An isoleucine partway along a helix, flanked by a leucine and followed a turn later by an alanine and a valine, marked the center of this site on a DUF723 domain-containing protein from Vibrio. The binder was a nanobody (VHH).

Target sequence: MSLNIDSYLVETYRDNETGVLVKVYESCTTSSEYEHKVRELTNGFVRRLEHKWPDRFKFSLTRYTNTQCEVTLTCKKHLRDFKNYATYVMKSGDGCPECASESNKVICTESLVLIGEAVHGNRYDYSKTKFRNNKKKVVITCPLHGDFHITPTMHIQQEIGCPDCESS

Starting nanobody: QVQLVESGGGLVQAGGSLRLSCAASGSVYIIDYVGWYRQAPGKERELVAAIKLRGGRTYYADSVKGRFTISRDNAKNTVYLQMNSLKPEDTAVYYCAALNTYYLLPYWGQGTQVTVSS

Predicted starting complex, target first:
Amino acid sequence: MSLNIDSYLVETYRDNETGVLVKVYESCTTSSEYEHKVRELTNGFVRRLEHKWPDRFKFSLTRYTNTQCEVTLTCKKHLRDFKNYATYVMKSGDGCPECASESNKVICTESLVLIGEAVHGNRYDYSKTKFRNNKKKVVITCPLHGDFHITPTMHIQQEIGCPDCESS
Amino acid sequence: QVQLVESGGGLVQAGGSLRLSCAASGSVYIIDYVGWYRQAPGKERELVAAIKLRGGRTYYADSVKGRFTISRDNAKNTVYLQMNSLKPEDTAVYYCAALNTYYLLPYWGQGTQVTVSS
Repeated sequence: MSLNIDSYLVETYRDNETGVLVKVYESCTTSSEYEHKVRELTNGFVRRLEHKWPDRFKFSLTRYTNTQCEVTLTCKKHLRDFKNYATYVMKSGDGCPECASESNKVICTESLVLIGEAVHGNRYDYSKTKFRNNKKKVVITCPLHGDFHITPTMHIQQEIGCPDCESS
Repeated sequence: QVQLVESGGGLVQAGGSLRLSCAASGSVYIIDYVGWYRQAPGKERELVAAIKLRGGRTYYADSVKGRFTISRDNAKNTVYLQMNSLKPEDTAVYYCAALNTYYLLPYWGQGTQVTVSS
């Protein structure tokens, strides 16, 4: 019995950048039918990225459904997985966070402090903070509980703050 | 990749109001937070207000809490700072920043002068 996937279609739109017609389907029918459609969409996304950015990424973790979804890619230069919005990855050659840092020279202690202030609302003192990379812990001072050590990834992307404030 | 255009600054008497605008264009999908910062002559830049674009959570510095309101218009890709009950100490150049948390990249506007006369 052939499946008519269009009977599960919820939304259709055209990607402004690629011109590719994107179809969104309800997830409520069968998992194999939905996963087959996701695989087709993902293969299309991969072909476009390989054409535009040859030899930049591995796609073994990539799952694409539409331009506004998050996709997981592996950076071939820095040998790390990263996530970003599909539309940004398609438009930008910045790649993983390390690629972006190398290209833009924007990531520094000041950038971490500015973004940390916006994320955490000026709760912390960053006067001891020195950014080196996303994997190395920095020192941040809680005015109530003193210094704590945390990676930029945990502090910014996971919005984690002072462990003693959160334990109360 | 993201361009910001600020507007709405000017000269106002103490107690008055101004509304600042920050219009974003380009790759607007990469923006996670928008912050308004200010810098008075001889002082360090300080965060005044911030909004998380997904979810709408806001923050205000204590010095402006209750007087300033940050908001957004998704249709116009614009963030606003409504400044009420202005005081001479609010005089500064105001900057909006579009913040990408995945790449730790701030994109800045050019700034707009706000002057509050006594």

All structures here were modeled, and the binding effects estimated from them have not been tested experimentally. Numbering runs sequentially along each chain rather than by an antibody scheme. Target residues are labeled as such, and all others belong to the binder.

At the start, L99, T101 and L104 of CDR3 gathered around that isoleucine, target I115. Framework residues Y37 and W108 covered target L114, while Y33 and A50 met target A118. In CDR2, K52 and R57 formed salt bridges with target E159. Each trial mutated the template, meaning the best design up to that point.

## Trial 1: R54Y/L105Q

R54 in CDR2 had no consistent partner, and L105 in CDR3 only grazed target I115. With R54Y/L105Q, predicted binding was about the same, so the template stayed. The binder shifted, but Y54 remained unengaged and Q105 made the same marginal contact, which suggested that neither side chain contributed much.

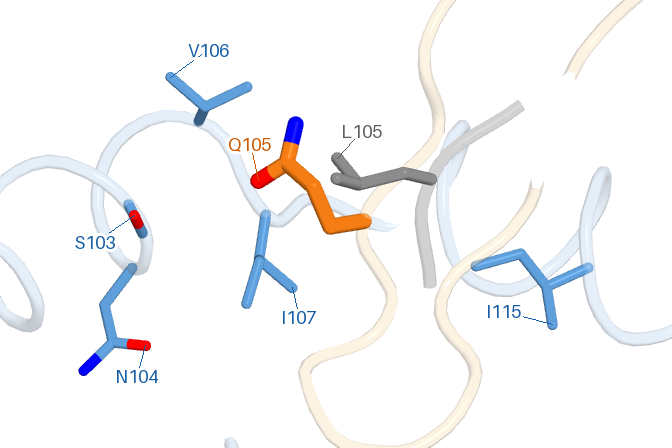
L105Q, with the old side chain in gray, the new one in orange, and target residues including V106, I107 and I115 in blue. Throughout, dashed lines are the polar contacts of just the one model drawn; some don't hold up in repeat predictions, and the text doesn't count them.

## Trial 2: Y33R/Y103P

Y33 in CDR1 lay against target A118 and V119 and hydrogen-bonded to target E159. Y103 in CDR3 reached a separate patch at target N84, Y88, G95 and P97. Y33R/Y103P was expected neither to help nor to hurt, and was not kept. R33 preserved the packing and formed a salt bridge with target E159, while P103 lost the patch. Either those contacts were worth little or the two mutations offset each other.

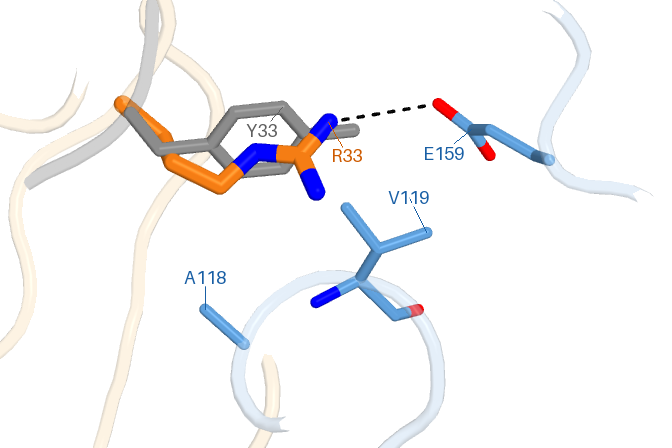
Y33R beside target A118, V119 and E159, with the old binder laid onto the new pose.

## Trial 3: Y29D/Y33W

Y29D/Y33W replaced two CDR1 tyrosines, the first resting on target Q68 and T87, the second contacting target A118, V119 and E159. Predicted binding hardly moved, and the template stood. D29 only brushed target K91, and W33 kept the packing without the hydrogen bond. Neither the ring at 29 nor the hydroxyl at 33 appeared essential.

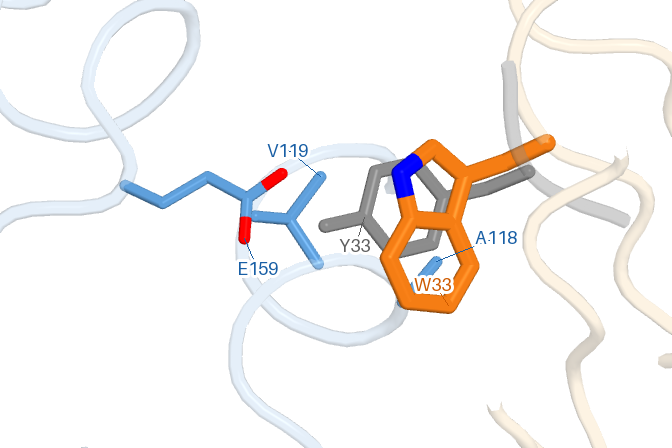
Y33W with target A118, V119 and E159.

## Trial 4: R54K/L99A

R54K/L99A changed the unengaged R54 and shortened L99, which sat against target I115. The pair was predicted to destabilize the complex and was dropped. No reliable pose emerged, so there were no new contacts to interpret. Since position 54 had already accepted tyrosine, the likelier cause was the loss of leucine's hydrophobic bulk at the center of the site.

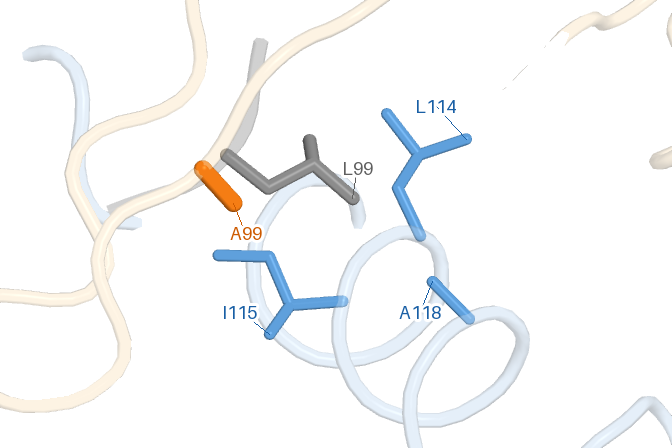
L99A near target L114, I115 and A118, with the variant laid onto the earlier design's pose.

## Trial 5: R54Q/Y59S

In CDR2, Y59 packed against and hydrogen-bonded to target G121 and N122, while R54 had no regular contact. R54Q/Y59S left predicted binding essentially level and was set aside. The pose shifted, Q54 stayed free, and S59 just reached target A118 and G121. The large ring at 59 seemed to be dispensable.

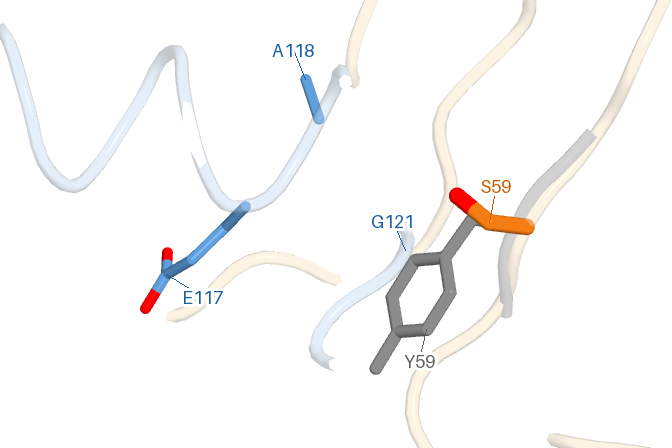
Y59S near target E117, A118 and G121, with the old binder laid onto the new pose.

## Trial 6: S27R/L105Y

S27R/L105Y enlarged S27, a CDR1 residue with no lasting contact, and L105, which skimmed target I115. The variant was predicted to bind about as tightly as the template, which was retained. R27 found no partner, while Y105 settled against target K105 and V106 in a shifted pose. The contacts did not explain why this extra packing brought no gain.

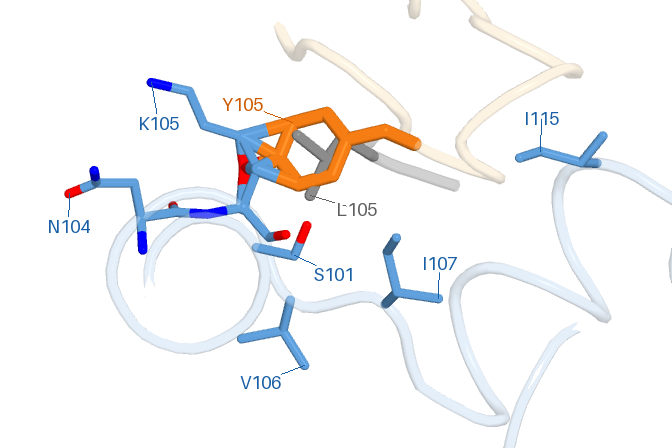
L105Y with target residues including N104, K105, V106 and I115.

## Trial 7: L104F/P106A

L104 sat among target I115, F131 and I156, and P106 rested on target S111. L104F/P106A was predicted to strengthen binding and became the template.

F104 contacted target L112, I115, N134, P152 and I156, and A106 stayed on target S111. Framework R45 also gained packing on target L114 and a salt bridge with target E117. The larger ring probably filled this mostly hydrophobic pocket better, although removing the proline may also have let the loop adjust.

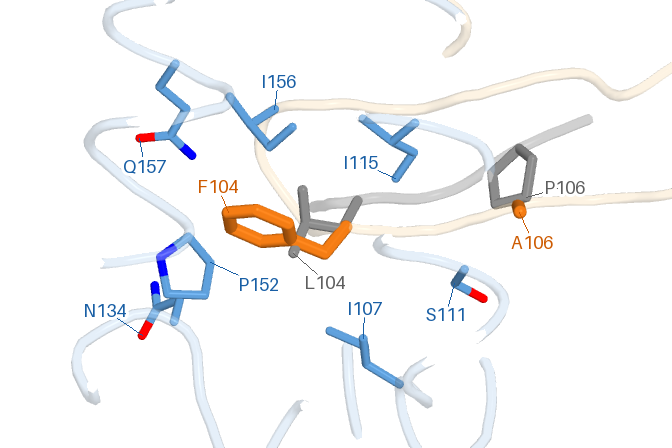
L104F/P106A with target residues including S111, I115, N134, P152 and I156.

## Trial 8: Y33R/A50I

Y33R/A50I altered two residues that shared target A118, with Y33 also contacting target V119 and E159. Predicted binding was far weaker, and the variant was discarded. It had no dependable pose. Because R33 had been tolerated in trial 2, suspicion fell on A50I, whose branched side chain may not have fitted where a methyl group met the helix.

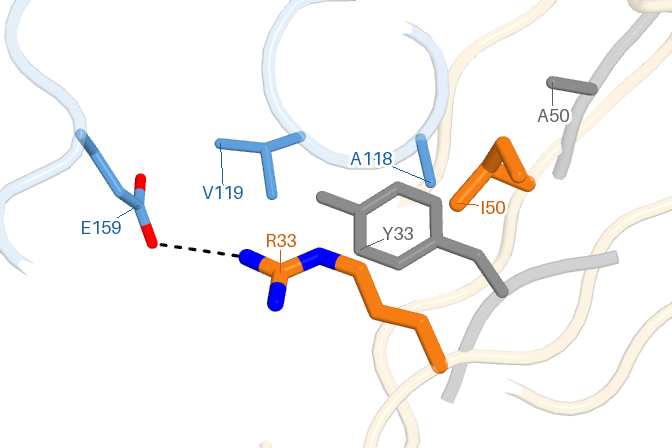
Y33R/A50I with target A118, V119 and E159.

## Trial 9: Y29V/Y59F

In this template, Y29 only grazed target Y88 and K91, while Y59 lay on target G121 and N122 and hydrogen-bonded to the latter. Y29V/Y59F had no clear effect on predicted binding and was not carried forward. V29 lost contact, and F59 kept the packing without the hydrogen bonds. Those bonds probably offered little over bonds to water.

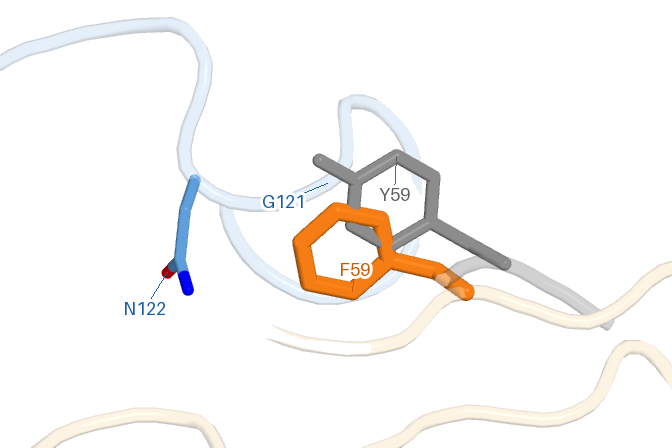
Y59F beside target G121 and N122.

## Trial 10: Y59N/T101I/L105T

Y59N/T101I/L105T changed the tyrosine on target G121 and N122, the threonine on target I115 and I156, and the leucine at the edge of target I115. The combination was predicted to stabilize the complex and became the template.

N59 hydrogen-bonded to the backbone of target A118 and V119, a role that suits a short amide near a helix end. I101 kept the threonine's contacts, including a backbone hydrogen bond to target Q157, and added packing against that glutamine. T105 made only glancing contacts. N59 and I101 were thus the more plausible contributors, though neither was tested alone.

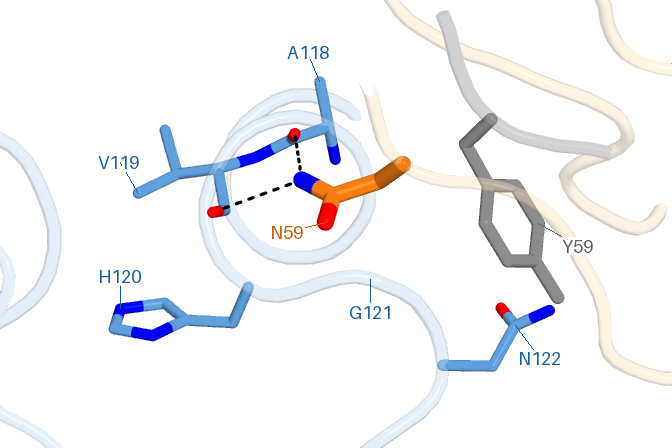
Y59N with target A118, V119, H120, G121 and N122.

## Trial 11: Y33W/I101N

Y33 now simply packed against target A118 and V119, and I101 against target I115, I156 and Q157. Y33W/I101N was predicted to weaken binding and was rejected. W33 kept both contacts, while N101 retained the backbone hydrogen bond but no longer packed against target Q157. As tryptophan had been tolerated in trial 3, the likelier problem was a polar amide placed against two isoleucines.

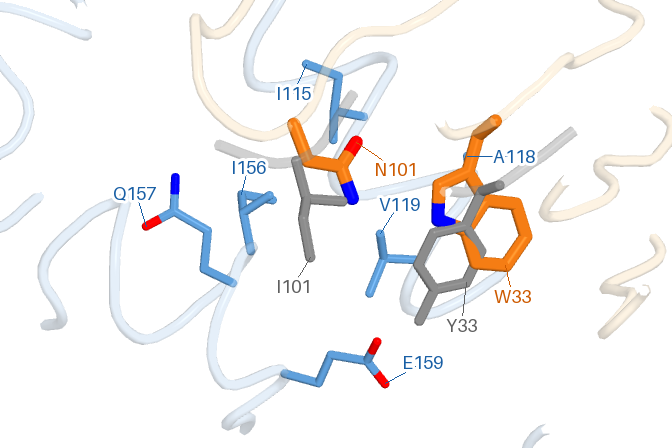
Y33W/I101N with target residues including I115, A118, V119, I156 and Q157.

## Trial 12: I101L/F104L

I101L/F104L put leucine in place of both the isoleucine on target I115, I156 and Q157 and the ring in the neighboring pocket. The variant was predicted to bind more weakly, so the template held. L101 traded packing on target Q157 for target V119. L104 touched target F131 but lost target I107, L112, N134 and P152. An underfilled pocket would agree with trial 7, though the altered branching at 101 could have shared the blame.

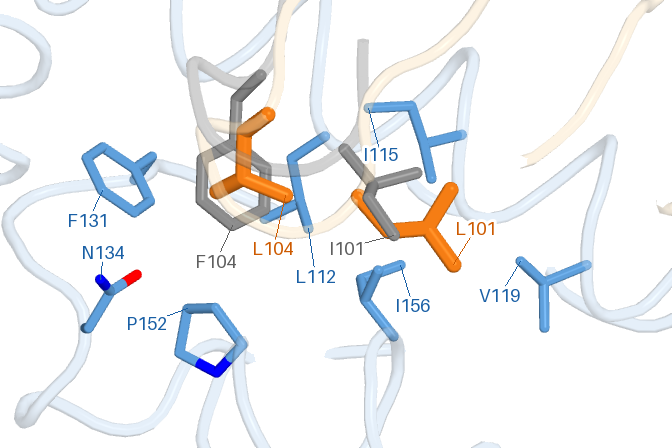
I101L/F104L with target residues including L112, I115, F131, P152 and I156.

## Trial 13: Y102M

Y102 in CDR3 leaned on target Q157. With Y102M alone, predicted binding was little changed, and the tyrosine stayed. M102 only brushed target N84 and Q157, suggesting that the ring's packing brought little net benefit.

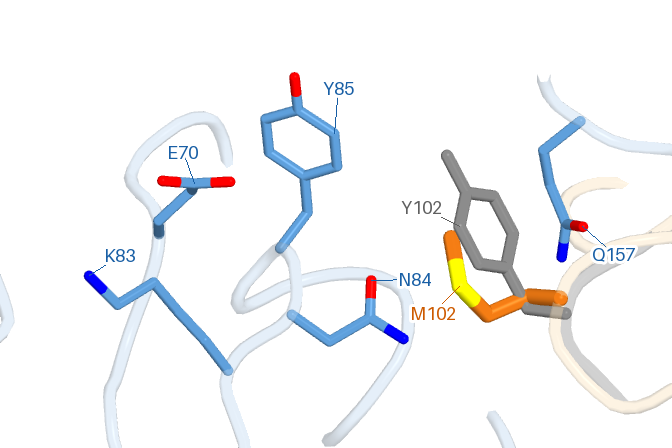
Y102M with target residues including N84, Y85 and Q157.

## Trial 14: Y33R

Y33R, by itself this time, replaced the ring on target A118 and V119. It was predicted to be roughly neutral and was not adopted. R33 kept the packing and formed a salt bridge with target E159, but K52 lost its own, so one ion pair apparently just replaced another. This tolerance also supported A50I as the main problem in trial 8.

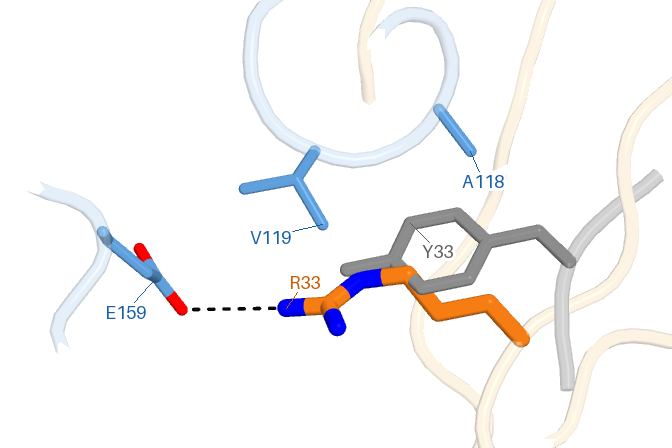
Y33R with target A118, V119 and E159.

## Trial 15: Y29Q/L99V

Y29 was back on target Q68 and T87 in this template, and L99 spanned target L114 and I115. Y29Q/L99V was expected to hurt binding and was dropped. Q29 scarcely reached target T87, and both V99 and R45 lacked the earlier packing on target L114. Position 29 had tolerated aspartate and valine, whereas both variants that shortened L99 fared poorly, so leucine's reach probably mattered.

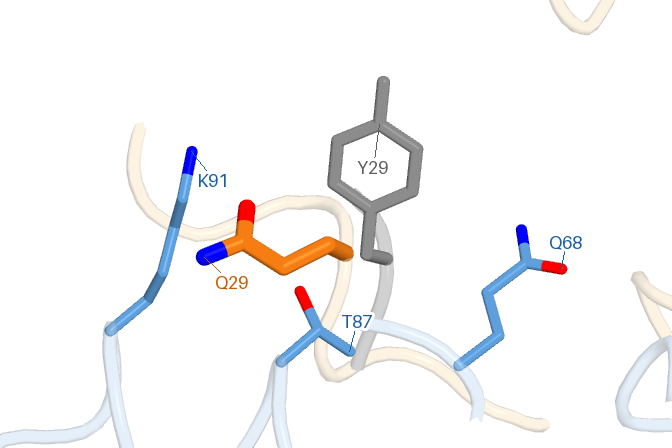
Y29Q with target Q68, T87 and K91.

## Trial 16: K52R/Y102S

K52R/Y102S changed the lysine paired with target E159 and the tyrosine on target Q157. Predicted binding was stronger, and both mutations entered the template. R52 kept the salt bridge, while S102 lightly touched target P97 and Q157. Arginine may have met the carboxylate with better geometry, or serine may have eased crowding, but the contacts did not settle the question.

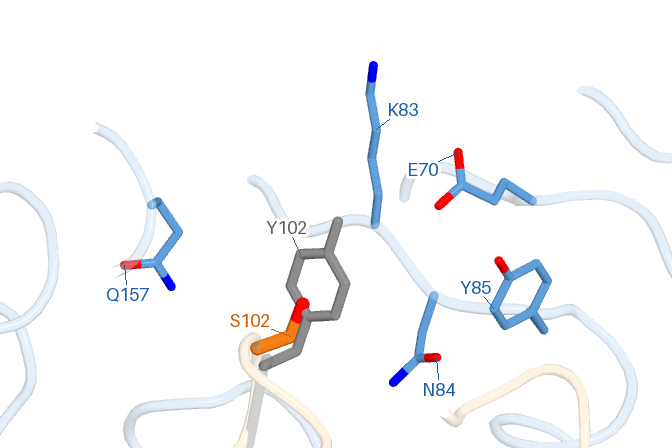
Y102S with target residues including N84, Y85 and Q157.

## Trial 17: Y103D

Y103 lay against target Y88, P97 and A100 and hydrogen-bonded to the backbone of target G95. Y103D was predicted to strengthen binding and was kept. D103 had no lasting target contact, but V2 gained a backbone hydrogen bond to target N104, and Y107 packed against the same residue. Releasing the outlying patch may have let the binder sit better along this target loop.

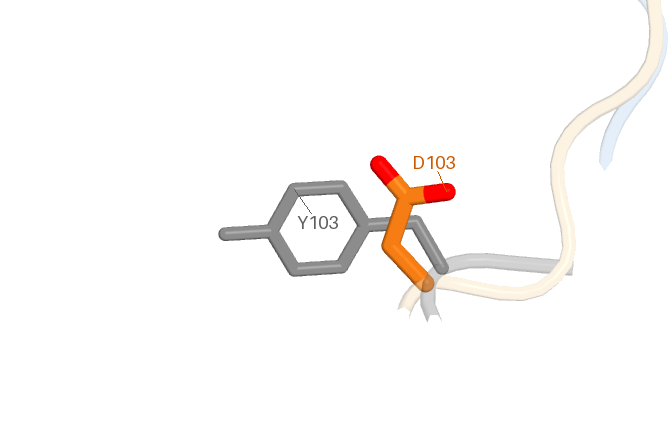
Y103D, with the old binder laid onto the new pose and no target residue close enough to be drawn.

## What the predictions favored

The best design came from trial 17 and carried K52R/Y59N/T101I/Y102S/Y103D/L104F/L105T/P106A. It was predicted to bind far more tightly than the starting nanobody, with a confidently modeled interface.

Final sequence: QVQLVESGGGLVQAGGSLRLSCAASGSVYIIDYVGWYRQAPGKERELVAAIRLRGGRTNYADSVKGRFTISRDNAKNTVYLQMNSLKPEDTAVYYCAALNISDFTAYWGQGTQVTVSS

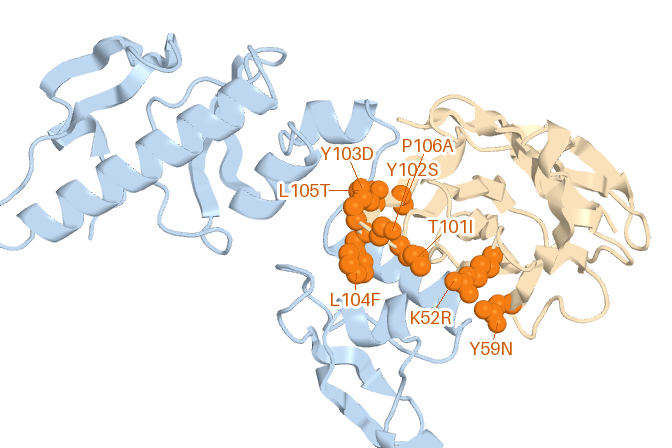
The final complex, with the target in pale blue, the binder in pale orange, and side chains that differ from the start as orange spheres.

The predictions favored a closely fitted hydrophobic core around target L114, I115 and I156: leucine at 99, isoleucine at 101 and phenylalanine at 104, supported by Y37 and W108. Around it, they favored arginines at 52 and 57 for target E159, asparagine at 59 for the helix-end backbone, and a small residue at 50. Residues 105 to 108 lined the target loop from N104 to I107, partly through backbone hydrogen bonds. Most of these preferences were inferred from combined mutations or from contacts alone.

Position 33 accepted tyrosine, tryptophan or arginine, each able to cover target A118 and V119, and position 103 did better as an unengaged aspartate than as a tyrosine on the outlying patch. The predictions argued against shortening 99, adding bulk at 50, placing an amide at 101, or using leucine at both 101 and 104.